The starting design is a 64-residue minibinder that lays its first and third helices against the ADF-H domain of Twinfilin-1 from Saccharomyces cerevisiae. All structures and binding outcomes here are computed predictions, not measurements.

Target sequence: SGIVAEQALLHSLNENLSADGIVIIIAKISPDSTSVHQTQVARSFEELVQLASQEREPLYIFYKPEGLDKYFFVSFIPDGSPVRSRMLYASTKNTLARQVGSNSLSTEQPLITDAQDLVDLKNFDSAR

Starting design: DANMTSLEILLLIFRQYRRHFTGDELRAFNAVVARLRAEGPDDDLDEPGFGVVLKVMKRVAAQQ

Here is the predicted structure of the unmutated complex.
């Protein structure tokens, strides 16, 4: 698709890549479907799961574990969310990954449809 | 594109994953496409239509 990552999102991901602790950056496709922008930063996994459990639309999640200098790029496409939104996020995820850059991303790019399964990201730390 | 129809988005996803579809999945996908072309390619895609491609996407993600 022609949807592009906003420079503020790319800048935020780059700035946080060297952080010592966990980073969880949440991004969404803009309402006019032209860009992807950062909407939130979760302070913990518990907060991420809580936010995702209340979400009625898809999200992109960039999760950097403690001690790692790469993000796991997670597509959260919840069951019951609007089908067109789910399709738009599904079609855009690979384009967004390319725009962020393979040097910043793990090759593991999970697709999650149930917010409770986000807890499994705790197992995504070193050599994954 | 911002104004892509449901059919256009669906075909874009299919192009990204086509090598991973089984024969049964291809038949199901083709039925969805035929319905959208007959009824209109806009925003009326239902759960079963998206479900076909989502199943393939989830399987590919699990194989990483």
């Amino acid at each position: 698709s022609g949807i592009v990552a906003e420079q503020a999102l790319l800048h935020s991901l780059n700035e946080n890549l060297s952080a010592d602790g966990i980073v969880i950056i949440i991004a969404k496709i803009s309402p006019d479907s032209t860009s992807v922008h950062q909407t939130q930063v979760a302070r913990s996994f518990e907060e991420l799961v809580q936010l995702a459990s209340q979400e009625r639309e898809p999200l992109y999640i960039f999760y950097k574990p403690e001690g790692l200098d790469k993000y796991f790029f997670v597509s959260f496409i919840p069951d019951g969310s609007p089908v067109r939104s789910r399709m738009l996020y599904a079609s855009t995820k690979n384009t967004l990954a390319r725009q962020v850059g393979s040097n910043s991303l793990s090759t593991e790019q999970p697709l999650i449809t149930d917010a409770q399964d986000l807890v499994d990201l705790k197992n995504f730390d070193s050599a994954r | 594109d911002a104004n892509m129809t449901s059919l256009e988005i669906l075909l874009l996803i299919f192009r990204q994953y086509r090598r991973h579809f089984t024969g049964d999945e291809l038949r199901a996908f083709n039925a969805v496409v035929a319905r959208l072309r007959a009824e209109g390619p806009d925003d009326d895609l239902d759960e079963p239509g998206f479900g076909v491609v989502l199943k393939v996407m989830k399987r590919v993600a699990a194989q990483q």

The site centres on a helical stretch of the target from V83 to N94. On binder helix 1, I9, L10 and I13 cover target M87, L88, A90 and S91, while binder Q16 hydrogen-bonds to target S91 and N94. On binder helix 3, F50 rests against target R86, M87 and A90, and binder E47 forms a salt bridge with target R86. Further along, binder L54, M57, K58 and Q64 meet the target loop that includes Q109, L111 and T113.

## Step 1: I13H

The predicted effect of I13H is strongly negative, and the starting design remains the running best. Binder I13 sits against the small target residues A90 and S91, whereas the histidine variant cannot be placed reliably on the target. A wider, polar ring probably fits poorly where the helices come this close.

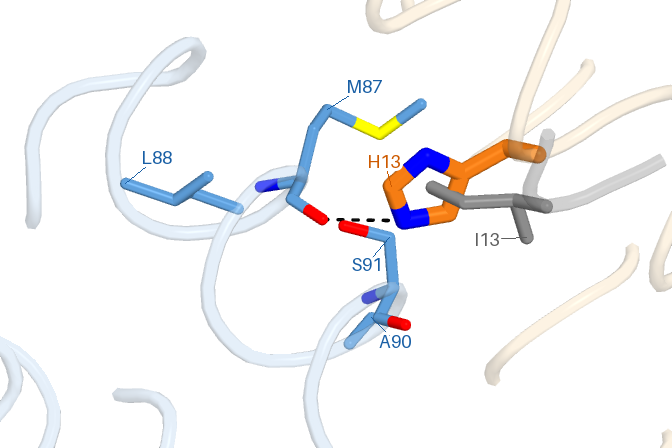
Binder mutation I13H, with the old side chain in gray, the new one in orange, and target M87, L88, A90 and S91 in blue. In every panel, a dashed line is a polar contact in that particular model; the text follows the consensus of the predictions, so the two can differ.

## Step 2: A2I

A2I has a positive predicted effect and gives a new running best. In the binder's N-terminal loop, alanine contacts target S33, and isoleucine extends that contact to target D32. The added surface may explain the gain, although the contact is faint in later models of this design.

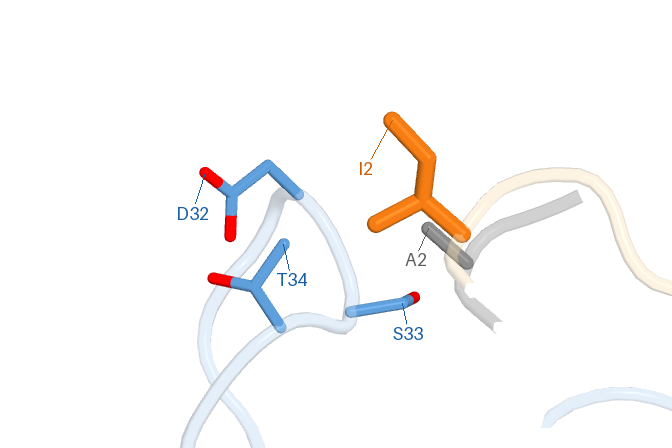
Binder mutation A2I beside target D32, S33 and T34.

## Step 3: S6D and D46Y

Together, S6D and D46Y have a positive predicted effect, and both are carried forward. On binder helix 1, S6 only grazes target R84 and M87; aspartate settles against both and forms a salt bridge with the arginine. On binder helix 3, D46 hardly reaches target V83, while tyrosine covers target V83 and M87. Binder L12 loses its contact with target S1.

Both mutations make chemical sense, pairing opposite charges in one place and putting a ring over hydrophobic side chains in the other. This step cannot apportion the gain between them.

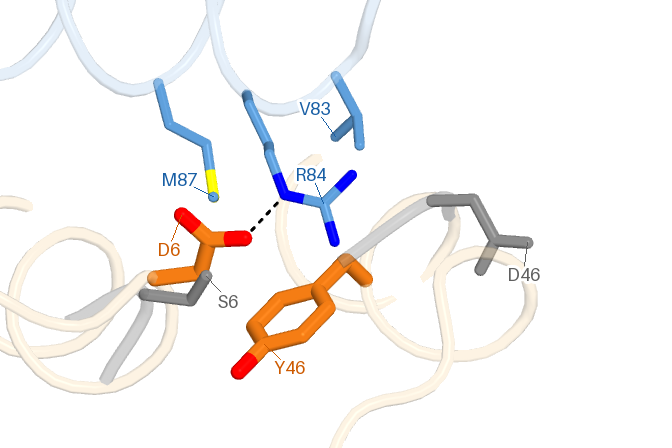
Binder mutations S6D and D46Y with target V83, R84 and M87.

## Step 4: I2K and F50K

For I2K with F50K, the predicted effect is strongly negative, so neither is kept. Binder I2 lies loosely by target D32 to T34, while binder F50 sits centrally against target V83, R86, M87 and A90. The variant has no dependable binding pose. Putting a charge in place of the central ring, next to a target arginine, is the likelier cause, though the mutations are not separated.

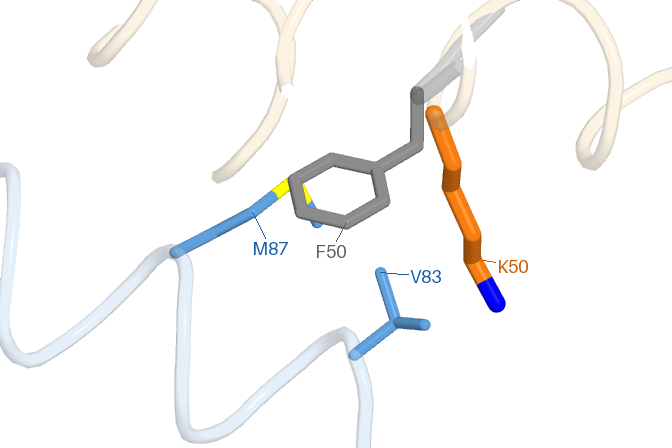
Binder mutation F50K near target V83 and M87, with the old binder laid onto the new pose.

## Step 5: D6V and I13F

Combining D6V and I13F has a large negative predicted effect, and the running best stands. Valine cannot make the salt bridge from binder D6 to target R84, and phenylalanine adds bulk where binder I13 meets target M87, A90 and S91. Either could be responsible, and the resulting pose is too uncertain to show new contacts.

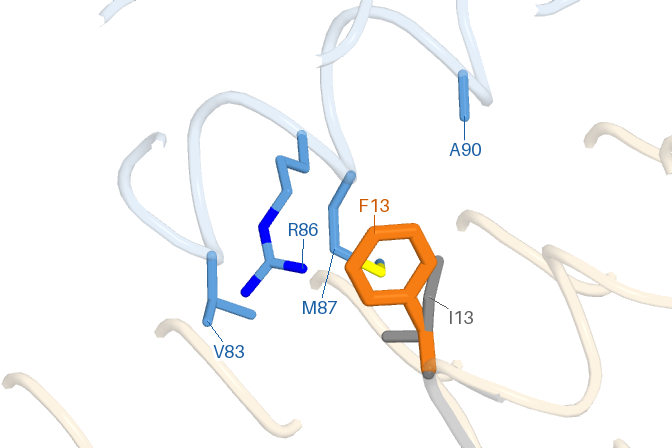
Binder mutation I13F with target V83, R86, M87 and A90, the old binder overlaid on the new pose.

## Step 6: I2A and I13V

The predicted effect of I2A with I13V is slightly positive, making this the running best and returning binder position 2 to alanine. That alanine only brushes target D32 and S33, much as the isoleucine does. Binder V13 keeps target A90 and S91 but no longer reaches target M87. Elsewhere, binder L12 and Q16 close onto target S91, binder K58 gains target L111, and binder F50 loses target V83.

The smaller valine may let helix 1 seat more closely, although its contribution is not isolated. Isoleucine at binder position 2 appears dispensable in this setting.

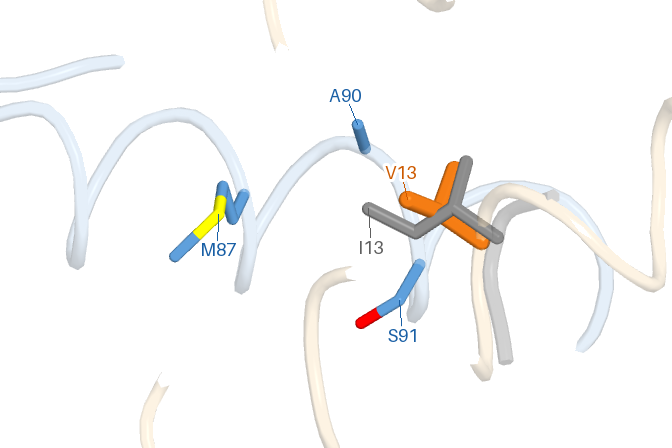
Binder mutation I13V facing target M87, A90 and S91.

## Step 7: I9W and Q64N

I9W and Q64N have a negative predicted effect and are dropped. On binder helix 1, I9 nestles among target R84, M87 and L88. Tryptophan keeps target L88 but otherwise turns to target S1, I3 and S91, and the backbone hydrogen bond from binder M4 to target R84 disappears. At the binder's C-terminus, the shorter asparagine loses glutamine's hydrogen bond to the backbone of target Q109. Losses at either end could account for the result.

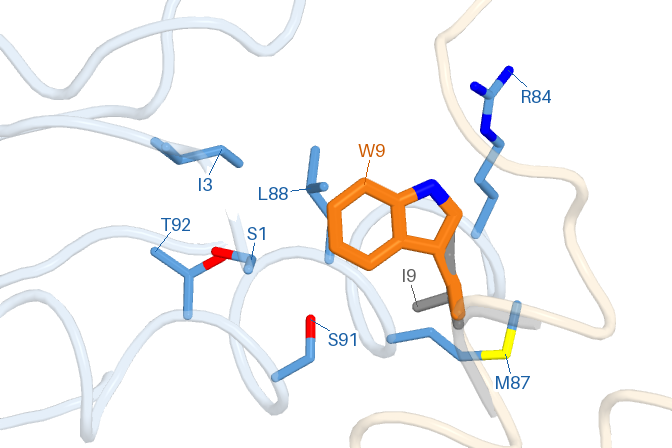
Binder mutation I9W among target S1, I3, R84, M87, L88, S91 and T92.

## Step 8: D6N and Q16E

With D6N and Q16E the predicted effect is negative, leaving the running best unchanged. Binder N6 still lies against target R84 and M87, but a neutral hydrogen bond replaces the salt bridge. Binder E16 keeps the hydrogen bond to target N94 and loses the one to the backbone of target S91, plausibly because glutamate lacks glutamine's donor group.

New hydrogen bonds join binder D1 to target S33 and binder Y17 to target K93, while binder Q64 loses its bond to target Q109. Since both mutations nearly preserve shape, charge and hydrogen bonding probably explain the decline.

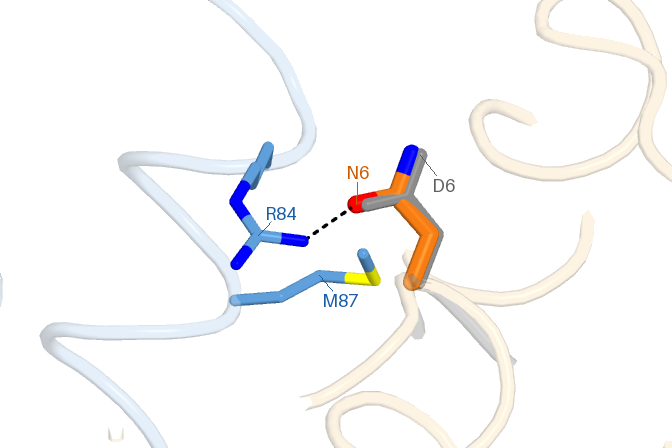
Binder mutation D6N next to target R84 and M87.

## Step 9: R18E, R19E, D42S and D44E

The predicted effect of R18E, R19E, D42S and D44E is about neutral, and the set is not adopted. These binder positions, in helix 1, a loop and helix 3, make no lasting contact with the target before or after. Other contacts shift, including a gained hydrogen bond from binder Y17 to target K93 and a lost one from binder M4 to target R84. The design appears to tolerate a sizeable charge change away from the interface.

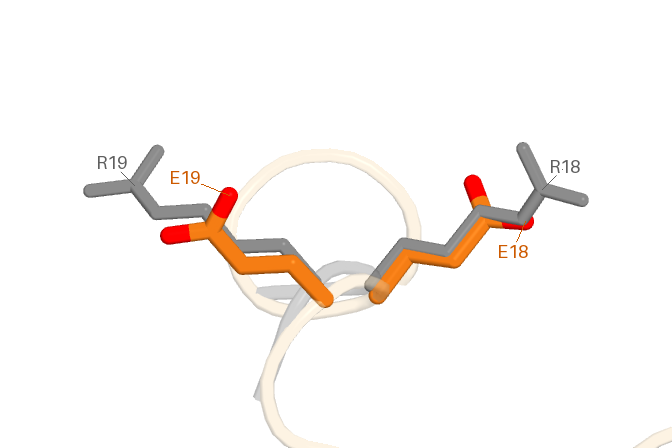
Binder mutations R18E and R19E, with no target residue close enough to draw.

## Step 10: F50E and M57Y

F50E with M57Y is strongly negative in predicted effect and is discarded. Both positions lie on binder helix 3, where the phenylalanine covers target R86, M87 and A90 and the methionine fits among target A90, K93 and L111. No reliable complex emerges for the variant. Alongside step 4, this suggests that binder position 50 suits neither charge, although each test includes another mutation, and here a rigid tyrosine may also fit poorly.

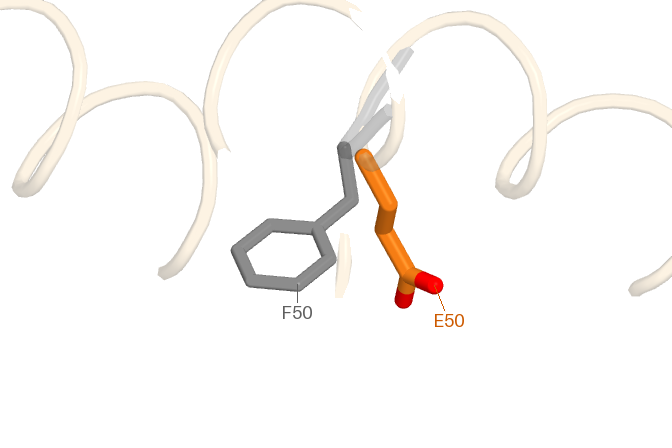
Binder mutation F50E, with the old binder laid onto the new pose and no target residue near enough to draw.

## Step 11: Q64I

Q64I has an essentially neutral predicted effect and is not carried forward. The binder's last residue trades its hydrogen bond to target Q109 for contact with target I112, D120 and F124. Binder A61 and A62 also gain contacts with the target loop, but binder L54 loses target T113 and binder M57 loses target K93. The gains and losses seem to cancel.

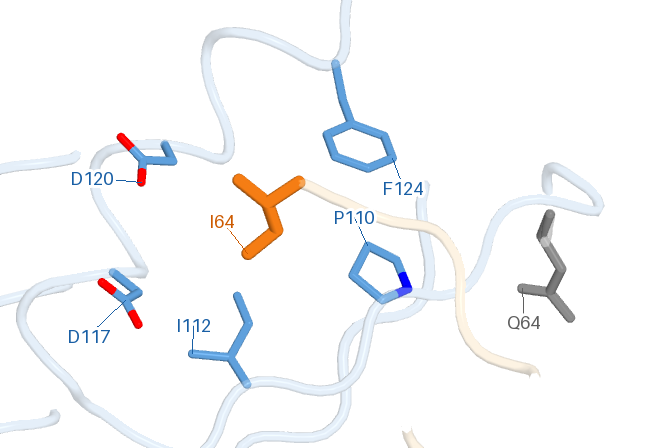
Binder mutation Q64I with target P110, I112, D117, D120 and F124, the old binder superimposed on the new pose.

## Step 12: Y17N and E47W

A large negative predicted effect follows from Y17N and E47W, so the running best holds. On binder helix 1, Y17 skims target K93 and N94, while asparagine makes no consistent contact. On binder helix 3, W47 still touches target V83 and R86 but cannot form glutamate's salt bridge.

The neighbours suffer too: binder Y46 leaves target V83 and M87, and binder Q16 loses its hydrogen bond to target N94. The missing salt bridge and disturbed neighbours offer a plausible explanation, without singling out either mutation.

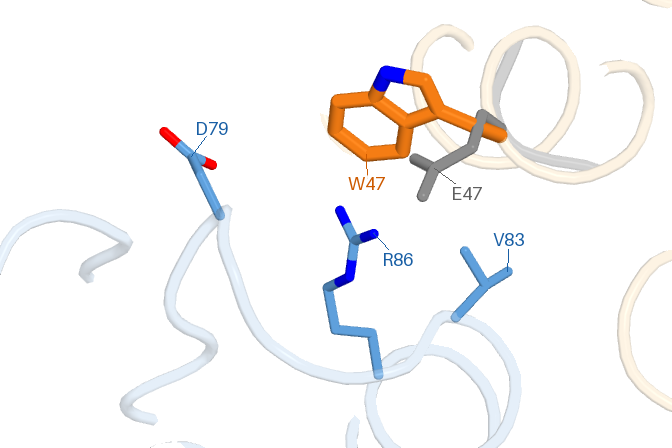
Binder mutation E47W beside target D79, V83 and R86.

## Step 13: L12S, R18E, D44E and P48R

L12S, R18E, D44E and P48R have a slightly positive predicted effect, and all enter the running best. On binder helix 1, L12 rests on target S91, which the smaller serine scarcely reaches. The other mutated positions have no sustained target contact in either form. Binder Y17 gains a hydrogen bond to target N94, while binder Q16 sits less snugly against target S91. These contacts do not clearly explain the small gain.

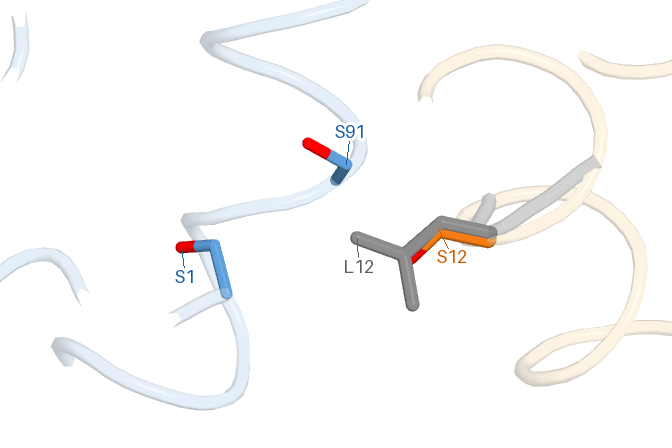
Binder mutation L12S with target S1 and S91.

## Step 14: M4N, D6F, I9E and K58F

The predicted effect of M4N, D6F, I9E and K58F is strongly negative, and none is retained. Binder N4 loses the backbone hydrogen bond to target R84, and binder F6 stays against target R84 and M87 without the salt bridge. Binder E9 hydrogen-bonds to target S91 but gives up isoleucine's contacts with target R84, M87 and L88. On binder helix 3, F58 still meets target L111 and T113 but lacks lysine's hydrogen bond to the threonine. The combined loss of interactions around target R84 is a likely contributor.

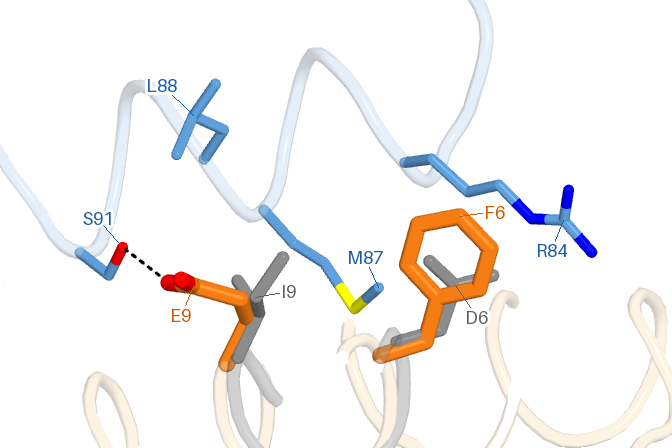
Binder mutations I9E and D6F with target R84, M87, L88 and S91.

## Step 15: I9W

On its own, I9W has a negative predicted effect, so isoleucine stays. Tryptophan touches target S1 and L88 but abandons target R84 and M87. Further away, binder L54 loses target T113 and binder Q64 loses target E108. This isolates a mutation from step 7 and suggests that the large ring cannot occupy the space that suits isoleucine.

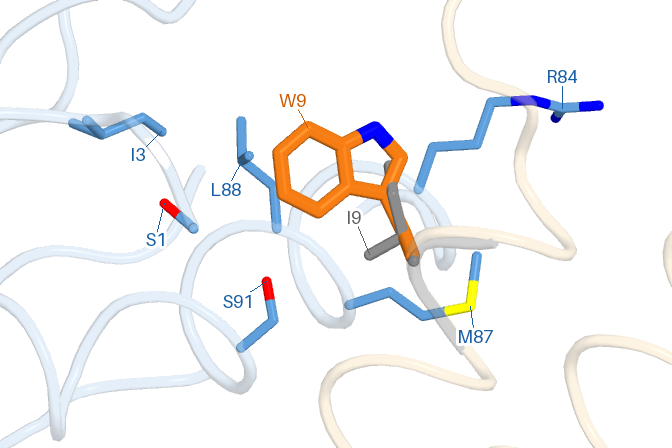
Binder mutation I9W with target S1, I3, R84, M87, L88 and S91.

## The overall best design

The design from step 13 is the overall best. It carries S6D, L12S, I13V, R18E, D44E, D46Y and P48R. Their combined predicted effect relative to the start is strongly positive, and the interface is modelled with confidence.

Final design: DANMTDLEILLSVFRQYERHFTGDELRAFNAVVARLRAEGPDDELYERGFGVVLKVMKRVAAQQ

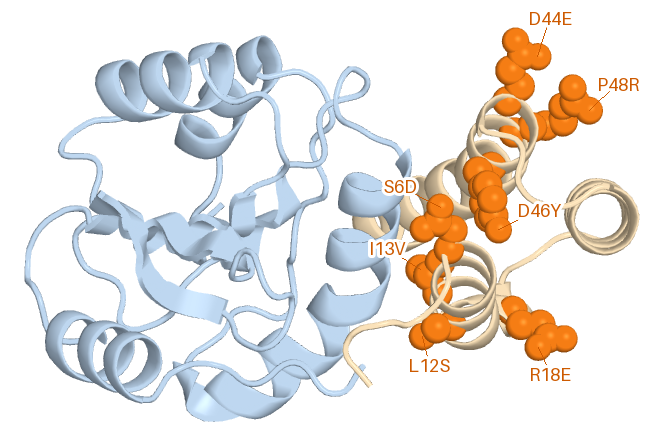
The final complex, with the target in pale blue, the binder in pale orange, and side chains that differ from the start as orange spheres.

## What this target wants

The predictions favor a hydrophobic centre over target V83, M87, L88 and A90. Binder helix 1 supplies aliphatic side chains, with I9, L10 and a compact valine or isoleucine at 13, while helix 3 supplies the rings of Y46 and F50. Acidic residues flank this centre, pairing binder D6 with target R84 and binder E47 with target R86.

Beyond it, the favored design uses binder Q16 and Y17 to hydrogen-bond to target N94, with the glutamine also reaching the backbone of target S91. Binder L54 and M57 cover target L111, and binder K58 hydrogen-bonds to target T113. Most of these preferences rest on grouped mutations or modelled contacts alone.

The clearest things to avoid in the binder are tryptophan at 9 and histidine at 13, each tested singly. Grouped mutations also argue against phenylalanine at 13, charge at 9 or 50, and giving up either salt bridge. The predictions leave more freedom at binder positions 12 and 64, and at the non-contacting positions 18, 19, 42, 44 and 48.